Q: The target is a DsbA family oxidoreductase from Pseudomonadota: MDKPKDNVNITFTSDFICPWCFVAERRLRAVAKDSGISLSVSYQPYELNPTMPAAGINRKIYRSTKFGSWEKSMALDAGTIEAAAEDPVEFNYDKILTTPNTRNAHRLVWFVGRHFPETLPDLVDRMFEGYFSSGIDIGNIDALATLAAKVGLDHDAVLALLRSDEGTKELIALEREAIDKGVRGVPHIQIGDAYLYGAESAERMRLALQAAANS

The starting minibinder is: GDEDENPAFFFSPEDQIFNQMAILIAMFKEIVKDAESKEERKREAREFMEDIEETFGIMIEAFEEEGDEEAAEIYKVAFEILLAFLEGYLDN

The two are predicted to dock like this:
Amino acid sequence: MDKPKDNVNITFTSDFICPWCFVAERRLRAVAKDSGISLSVSYQPYELNPTMPAAGINRKIYRSTKFGSWEKSMALDAGTIEAAAEDPVEFNYDKILTTPNTRNAHRLVWFVGRHFPETLPDLVDRMFEGYFSSGIDIGNIDALATLAAKVGLDHDAVLALLRSDEGTKELIALEREAIDKGVRGVPHIQIGDAYLYGAESAERMRLALQAAANS
Amino acid sequence: GDEDENPAFFFSPEDQIFNQMAILIAMFKEIVKDAESKEERKREAREFMEDIEETFGIMIEAFEEEGDEEAAEIYKVAFEILLAFLEGYLDN
Repeated sequence: MDKPKDNVNITFTSDFICPWCFVAERRLRAVAKDSGISLSVSYQPYELNPTMPAAGINRKIYRSTKFGSWEKSMALDAGTIEAAAEDPVEFNYDKILTTPNTRNAHRLVWFVGRHFPETLPDLVDRMFEGYFSSGIDIGNIDALATLAAKVGLDHDAVLALLRSDEGTKELIALEREAIDKGVRGVPHIQIGDAYLYGAESAERMRLALQAAANS
Repeated sequence: GDEDENPAFFFSPEDQIFNQMAILIAMFKEIVKDAESKEERKREAREFMEDIEETFGIMIEAFEEEGDEEAAEIYKVAFEILLAFLEGYLDN
């Protein structure tokens, strides 16, 4: 008879401009905490806009074009706020002026996951919160270095990394690997043998975590 | 579950590139419209086009290195069409 595991391995595929990725990340953390389960998360990159200019695009233009109108975009934003009302997330969409290129944010996640893995969950959470709650332009490398410093990373070392092209080809290879394995949307969450598509309910997450802990 | 219970972004690779082109064109038109001078318009338009060239180039190179010639060709053709449109728009 096997004892339940204290730790569960997660593969979390996401992009930082995806509001449902932020909801899923926060919801999963809360469910794991309530269940007494520690998480080991492998953060897999996905870029919703792999050809986004480095400076990003005005959010109103991006959203209006993508969804057909600014009015439709605002309705979708309101829908995310309503749907996530019970989750520990705060959306301040009025603070978000630019839809960023997320490549450098993902490159930072790649680097930190290799060298400072214990810091990575806090960094990822701060990136989501920085963008969605504080309106931080996470496409800006100085902003990214500042966020990294808040979790104890060396600001100037991070800035030097981000000014280089280190990790770019590795990141794109990781993104292709996810697609080859069948990922077709974000967030995509693997919990043990279970696959969760989208920001699935807390109950669904809890059942998947408990099953993985008991396997 | 239904969309209300399992929210996600769903991808069509073909729709993704067309949506990206439309967004880039919309932003370019805003740059041309909002520029304060002819010199600023030309400079900002060139900077935007150079940034696009770099990001498309990264994706094309990655697809070629992985042997995905179909994806690489789609991105090459999309970039050529996009650039021709932007240059023509800037000249008019």

A: All structures here, and all verdicts on whether binding rises, falls or holds, are computed rather than measured.

Q: The first trial puts leucine in place of Gln16, leucine in place of Phe48 and isoleucine in place of Tyr75, one in each binder helix. What happens?

A: Together they are predicted to destabilize the complex greatly, so the starting design stays. Originally, Gln16 hydrogen-bonds to the target's Leu48 backbone and touches its Pro50, while Phe48 and Tyr75 rest against target Pro53 and Thr51, respectively. The variant cannot be placed reliably, and no single substitution can be blamed.

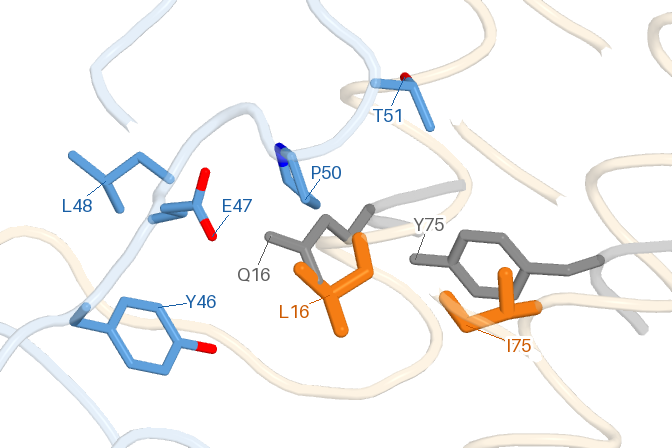
Leucine in place of Gln16 and isoleucine in place of Tyr75 near target Leu48, Pro50 and Thr51, with old side chains gray, new ones orange and target residues blue. The close-ups each come from a single predicted structure, whose polar contacts are dashed; the discussion ignores those that don't recur across predictions.

Q: What about phenylalanine in place of Gln20, in the first helix?

A: Strong destabilization is predicted, and it is dropped. Gln20 lies against target Asn49 and hydrogen-bonds to target Thr51. No dependable pose emerges, but a bulky ring unable to make that bond probably suits this polar spot poorly.

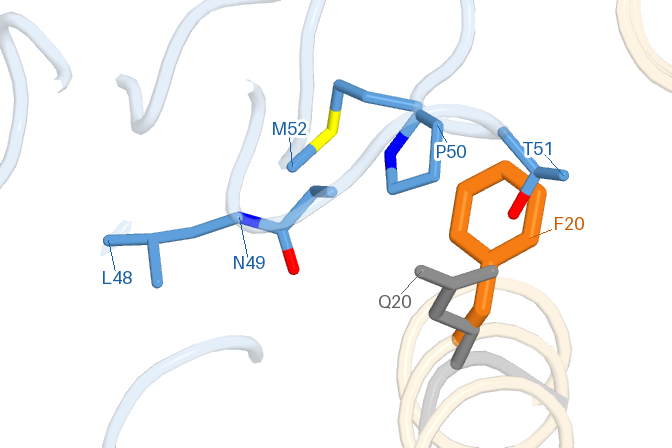
Phenylalanine in place of Gln20, overlaid on the earlier pose near target Asn49 and Thr51.

Q: And tryptophan in place of Asn6 and glutamate in place of Phe10, in the opening loop, with tyrosine in place of Glu65 in the second helix?

A: This set is predicted to destabilize the complex and is discarded. The old residues touch target Glu200, graze its Arg184 and form a salt bridge with its Lys169, respectively; none of the replacements holds a contact. The binder also shifts, its Pro7 leaving target Trp20 and its Phe9 leaving target Cys18 and Pro19.

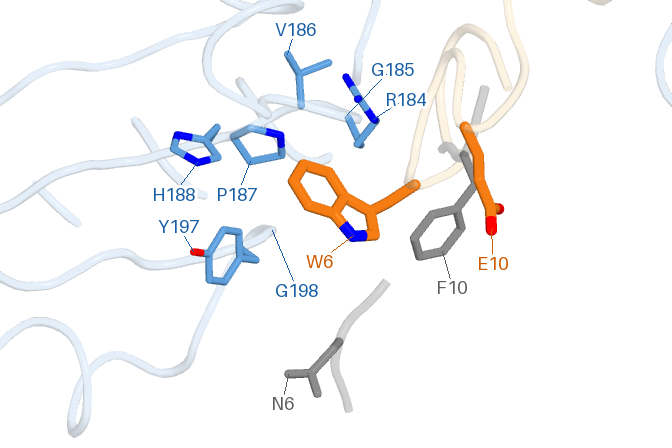
Tryptophan in place of Asn6 and glutamate in place of Phe10 near target Arg184 and Tyr197, with the old binder overlaid on the new pose.

Q: What does aspartate in place of Glu66, in the second helix, do?

A: Predicted stability is about unchanged, so Glu66 stays. Aspartate forms a salt bridge with target Arg176, which glutamate only brushes. However, binder Phe11 loses its packing against target Leu48, Arg184 and Gly185, perhaps cancelling the gain.

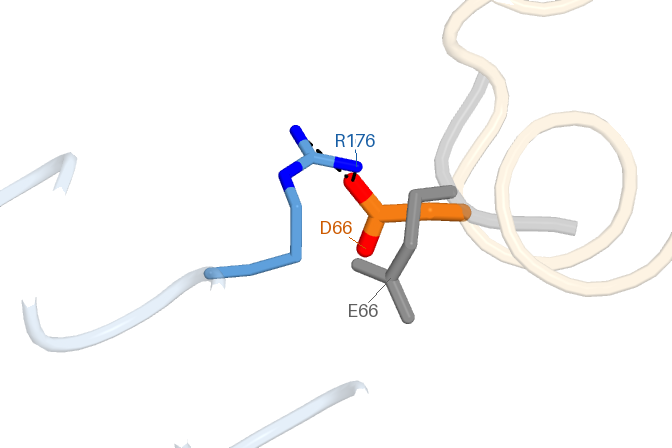
Aspartate in place of Glu66 beside target Arg176.

Q: How does leucine in place of Met59, in the same helix, fare?

A: It is predicted to stabilize the complex, giving the best design so far. Methionine rests on target Pro50, whereas leucine also reaches the target's Thr51, Arg103 and Ile172, suggesting that its branched shape fills this space better. Elsewhere, binder Gln20 gains a hydrogen bond to the target's Leu48 backbone, while binder Phe11 loses one to target Arg184.

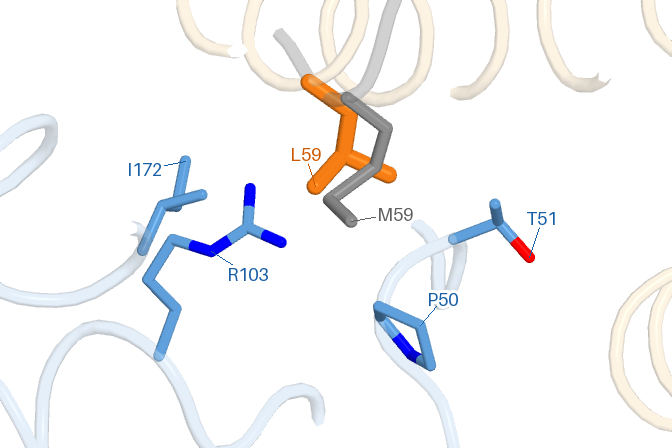
Leucine in place of Met59 among target Pro50, Thr51, Arg103 and Ile172.

Q: On that design, what about glutamate in place of Gln20?

A: The prediction is a more stable complex, and glutamate joins Leu59 in the best design so far. Both side chains lie along target Asn49, Pro50 and Thr51 and bond to the Thr51 hydroxyl. Glutamate trades a hydrogen bond with the target's Leu48 backbone for one with its Thr51 backbone. A carboxylate can accept from both hydroxyl and backbone amide, which may explain the preference. Binder Gln16 also gains a bond to the target's Glu47 backbone.

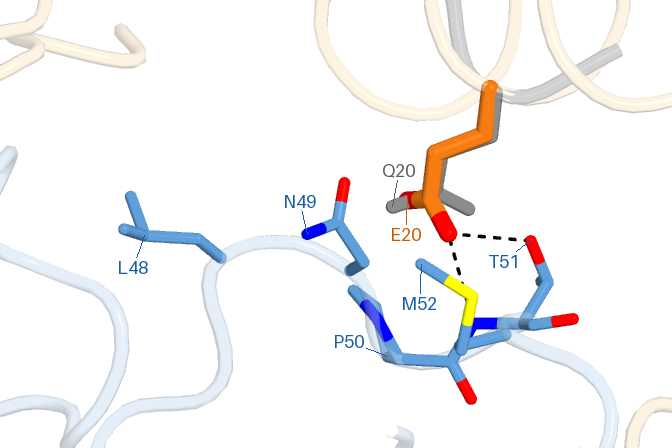
Glutamate in place of Gln20 beside target Asn49, Pro50 and Thr51.

Q: And aspartate in place of Glu65?

A: That is predicted to be neutral and is not kept. The shorter acid packs less against target Lys169 but preserves the salt bridge, so either length seems adequate.

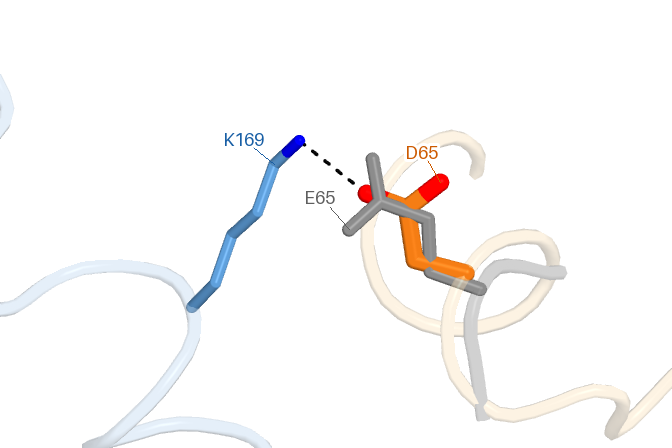
Aspartate in place of Glu65 beside target Lys169.

Q: What follows from threonine in place of Ile58, in the second helix?

A: Computed stability holds steady, and Ile58 remains. Either residue merely skims target Arg103, Thr168 and Ile172, so little seems to depend on it.

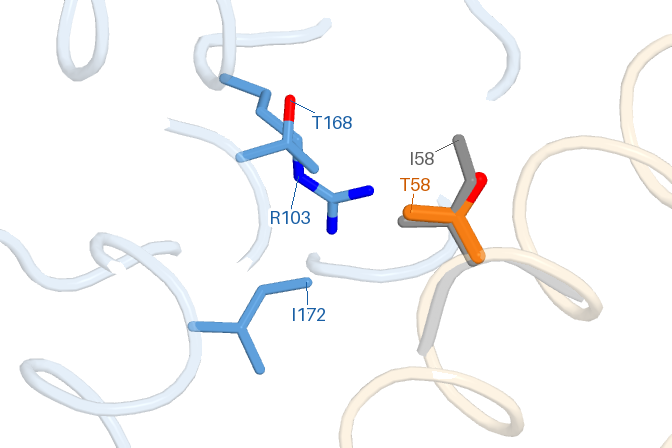
Threonine in place of Ile58 near target Arg103, Thr168 and Ile172.

Q: How about tyrosine in place of Leu59?

A: Tyrosine is predicted to destabilize the complex, so leucine stays. It adds hydrogen bonds to target Glu47 and Glu175 and still meets the target's Pro50, Arg103 and Ile172, but loses its contact with target Thr51. The ring may fit less well, and the new bonds may not repay the cost of displacing water.

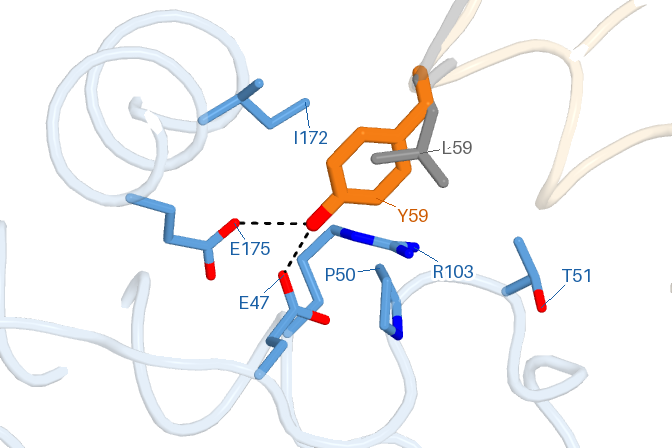
Tyrosine in place of Leu59 among target Glu47, Pro50, Thr51 and Glu175.

Q: What about valine in place of Glu5 and proline in place of Asn6, with proline in place of Glu69 in the third helix?

A: They leave predicted stability much the same, and none is retained. Glu5 and Asn6 both touch target Trp20; afterwards, Val5 has no lasting partner and Pro6 meets target Gly198. Position 69 holds no contact either way.

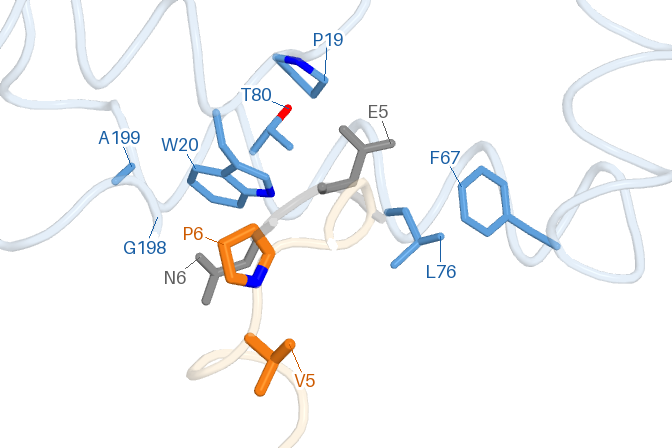
Proline in place of Asn6 and valine in place of Glu5 near target Trp20 and Gly198.

Q: And histidine in place of Leu24, in the first helix, with aspartate in place of Glu65 and leucine in place of Glu66?

A: This trial is predicted to stabilize the complex, and all three enter the best design so far. Leu24 leans on target Pro53, whereas histidine hydrogen-bonds to the backbone and side chain of target Thr51. Asp65 keeps the salt bridge to target Lys169, and Leu66 settles against target Ala173, which glutamate hardly reaches. Asp65 alone is neutral, so the gain plausibly comes from histidine's bonds, leucine's nonpolar packing or both.

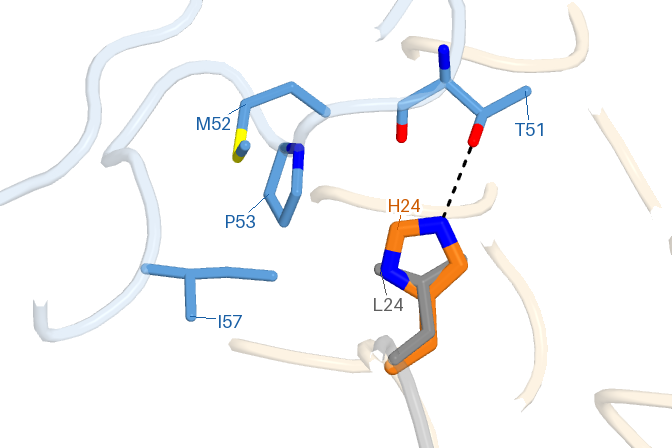
Histidine in place of Leu24 near target Thr51 and Pro53.

Q: Back in the opening loop, what does glutamate in place of Asp4 do?

A: No real change is predicted, and Asp4 stays. Aspartate has a salt bridge to target Arg63 and contacts the target's Trp20, Phe67 and Leu76, while glutamate holds none of these. Escaping the like charge of target Asp77 might offset the loss.

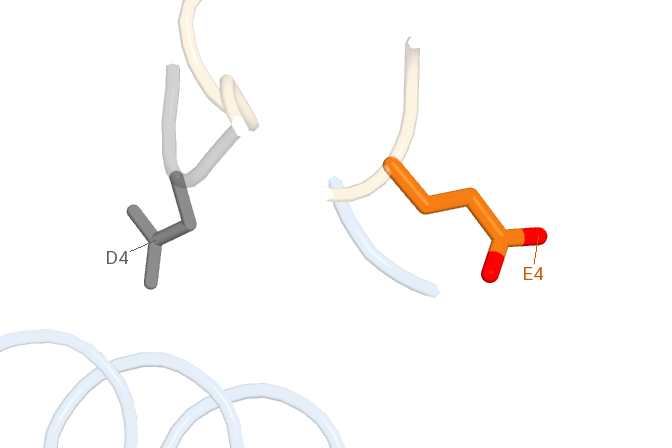
Glutamate in place of Asp4, with the old binder overlaid on the new pose.

Q: And serine in place of neighboring Glu3?

A: The complex is predicted to be about as stable, so Glu3 remains. Serine gives up a hydrogen bond to target Tyr62 and salt bridges to target Arg63 and Lys66. The contacts do not explain why this costs so little.

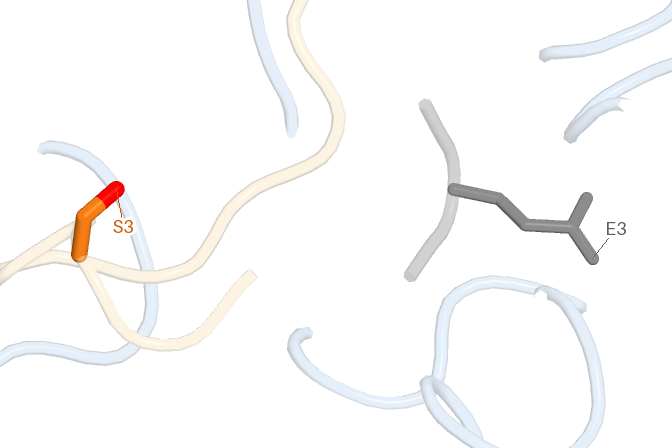
Serine in place of Glu3, with the old binder overlaid on the new pose.

Q: What about glycine in place of Ala8, further along the loop?

A: Its predicted effect is negligible, and alanine is kept. Ala8 makes a backbone hydrogen bond with target Val186, while glycine only grazes that residue and target Leu48. The bond appears dispensable.

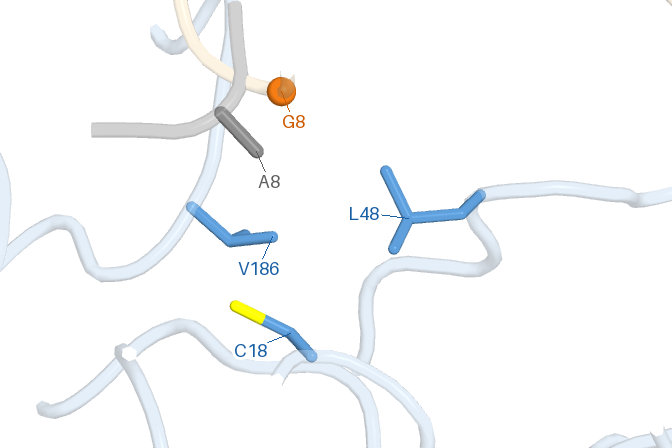
Glycine in place of Ala8 near target Cys18, Leu48 and Val186.

Q: How do alanine in place of Asp2 and tyrosine in place of Phe10 fare, with histidine in place of Met27 in the first helix?

A: They are predicted neither to stabilize nor to destabilize the complex appreciably, and are set aside. Position 2 loses target Phe67. Phe10 packs broadly, including against target Tyr46, Ile179 and Val183, whereas tyrosine only brushes the surface. His27 keeps target Ile57 but loses target Asn58 and Ile61. New contacts from binder Pro7 and Phe11 may compensate.

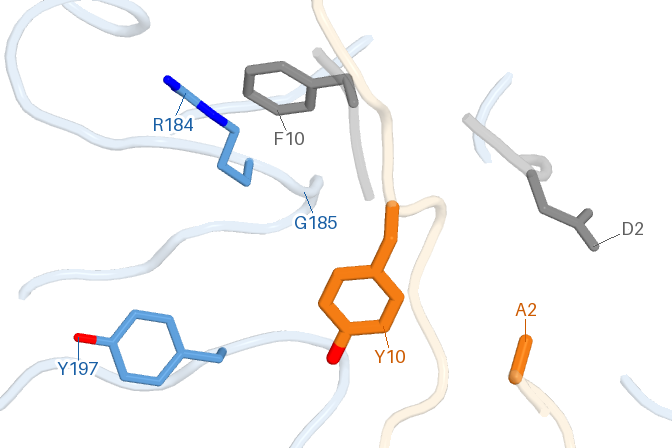
Tyrosine in place of Phe10 and alanine in place of Asp2, with target Arg184, Gly185 and Tyr197 and the old binder overlaid on the new pose.

Q: Which design is best overall?

A: The one carrying Glu20, His24, Leu59, Asp65 and Leu66, predicted to form a far more stable complex than the start: GDEDENPAFFFSPEDQIFNEMAIHIAMFKEIVKDAESKEERKREAREFMEDIEETFGILIEAFEDLGDEEAAEIYKVAFEILLAFLEGYLDN

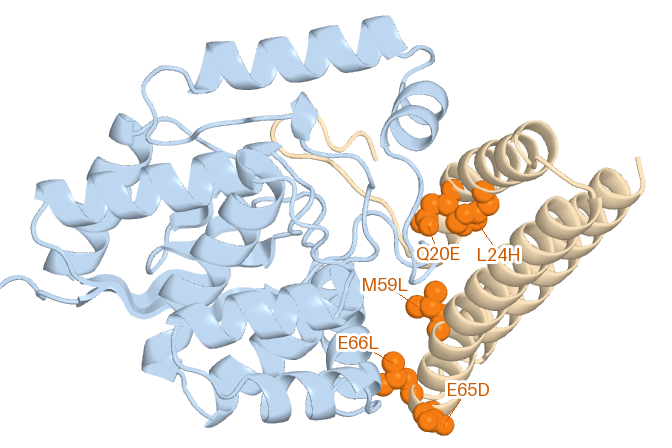
The final complex, with the target pale blue, the binder pale orange and side chains that differ from the start as orange spheres.

Q: What does this target want from a binder?

A: The predictions favor hydrogen-bonding partners around target Thr51: glutamate at binder position 20 and, less certainly, histidine at 24. They favor a compact, branched nonpolar residue at 59, between target Pro50 and Ile172. An acid of either length at 65 pairs with target Lys169, and leucine at 66 may help against target Ala173. The opening loop often sheds contacts without predicted cost, so its pairings deserve less weight. The predictions argue against phenylalanine at 20, tyrosine at 59, swapping Gln16, Phe48 and Tyr75 together for aliphatic residues, and combining Trp6, Glu10 and Tyr65.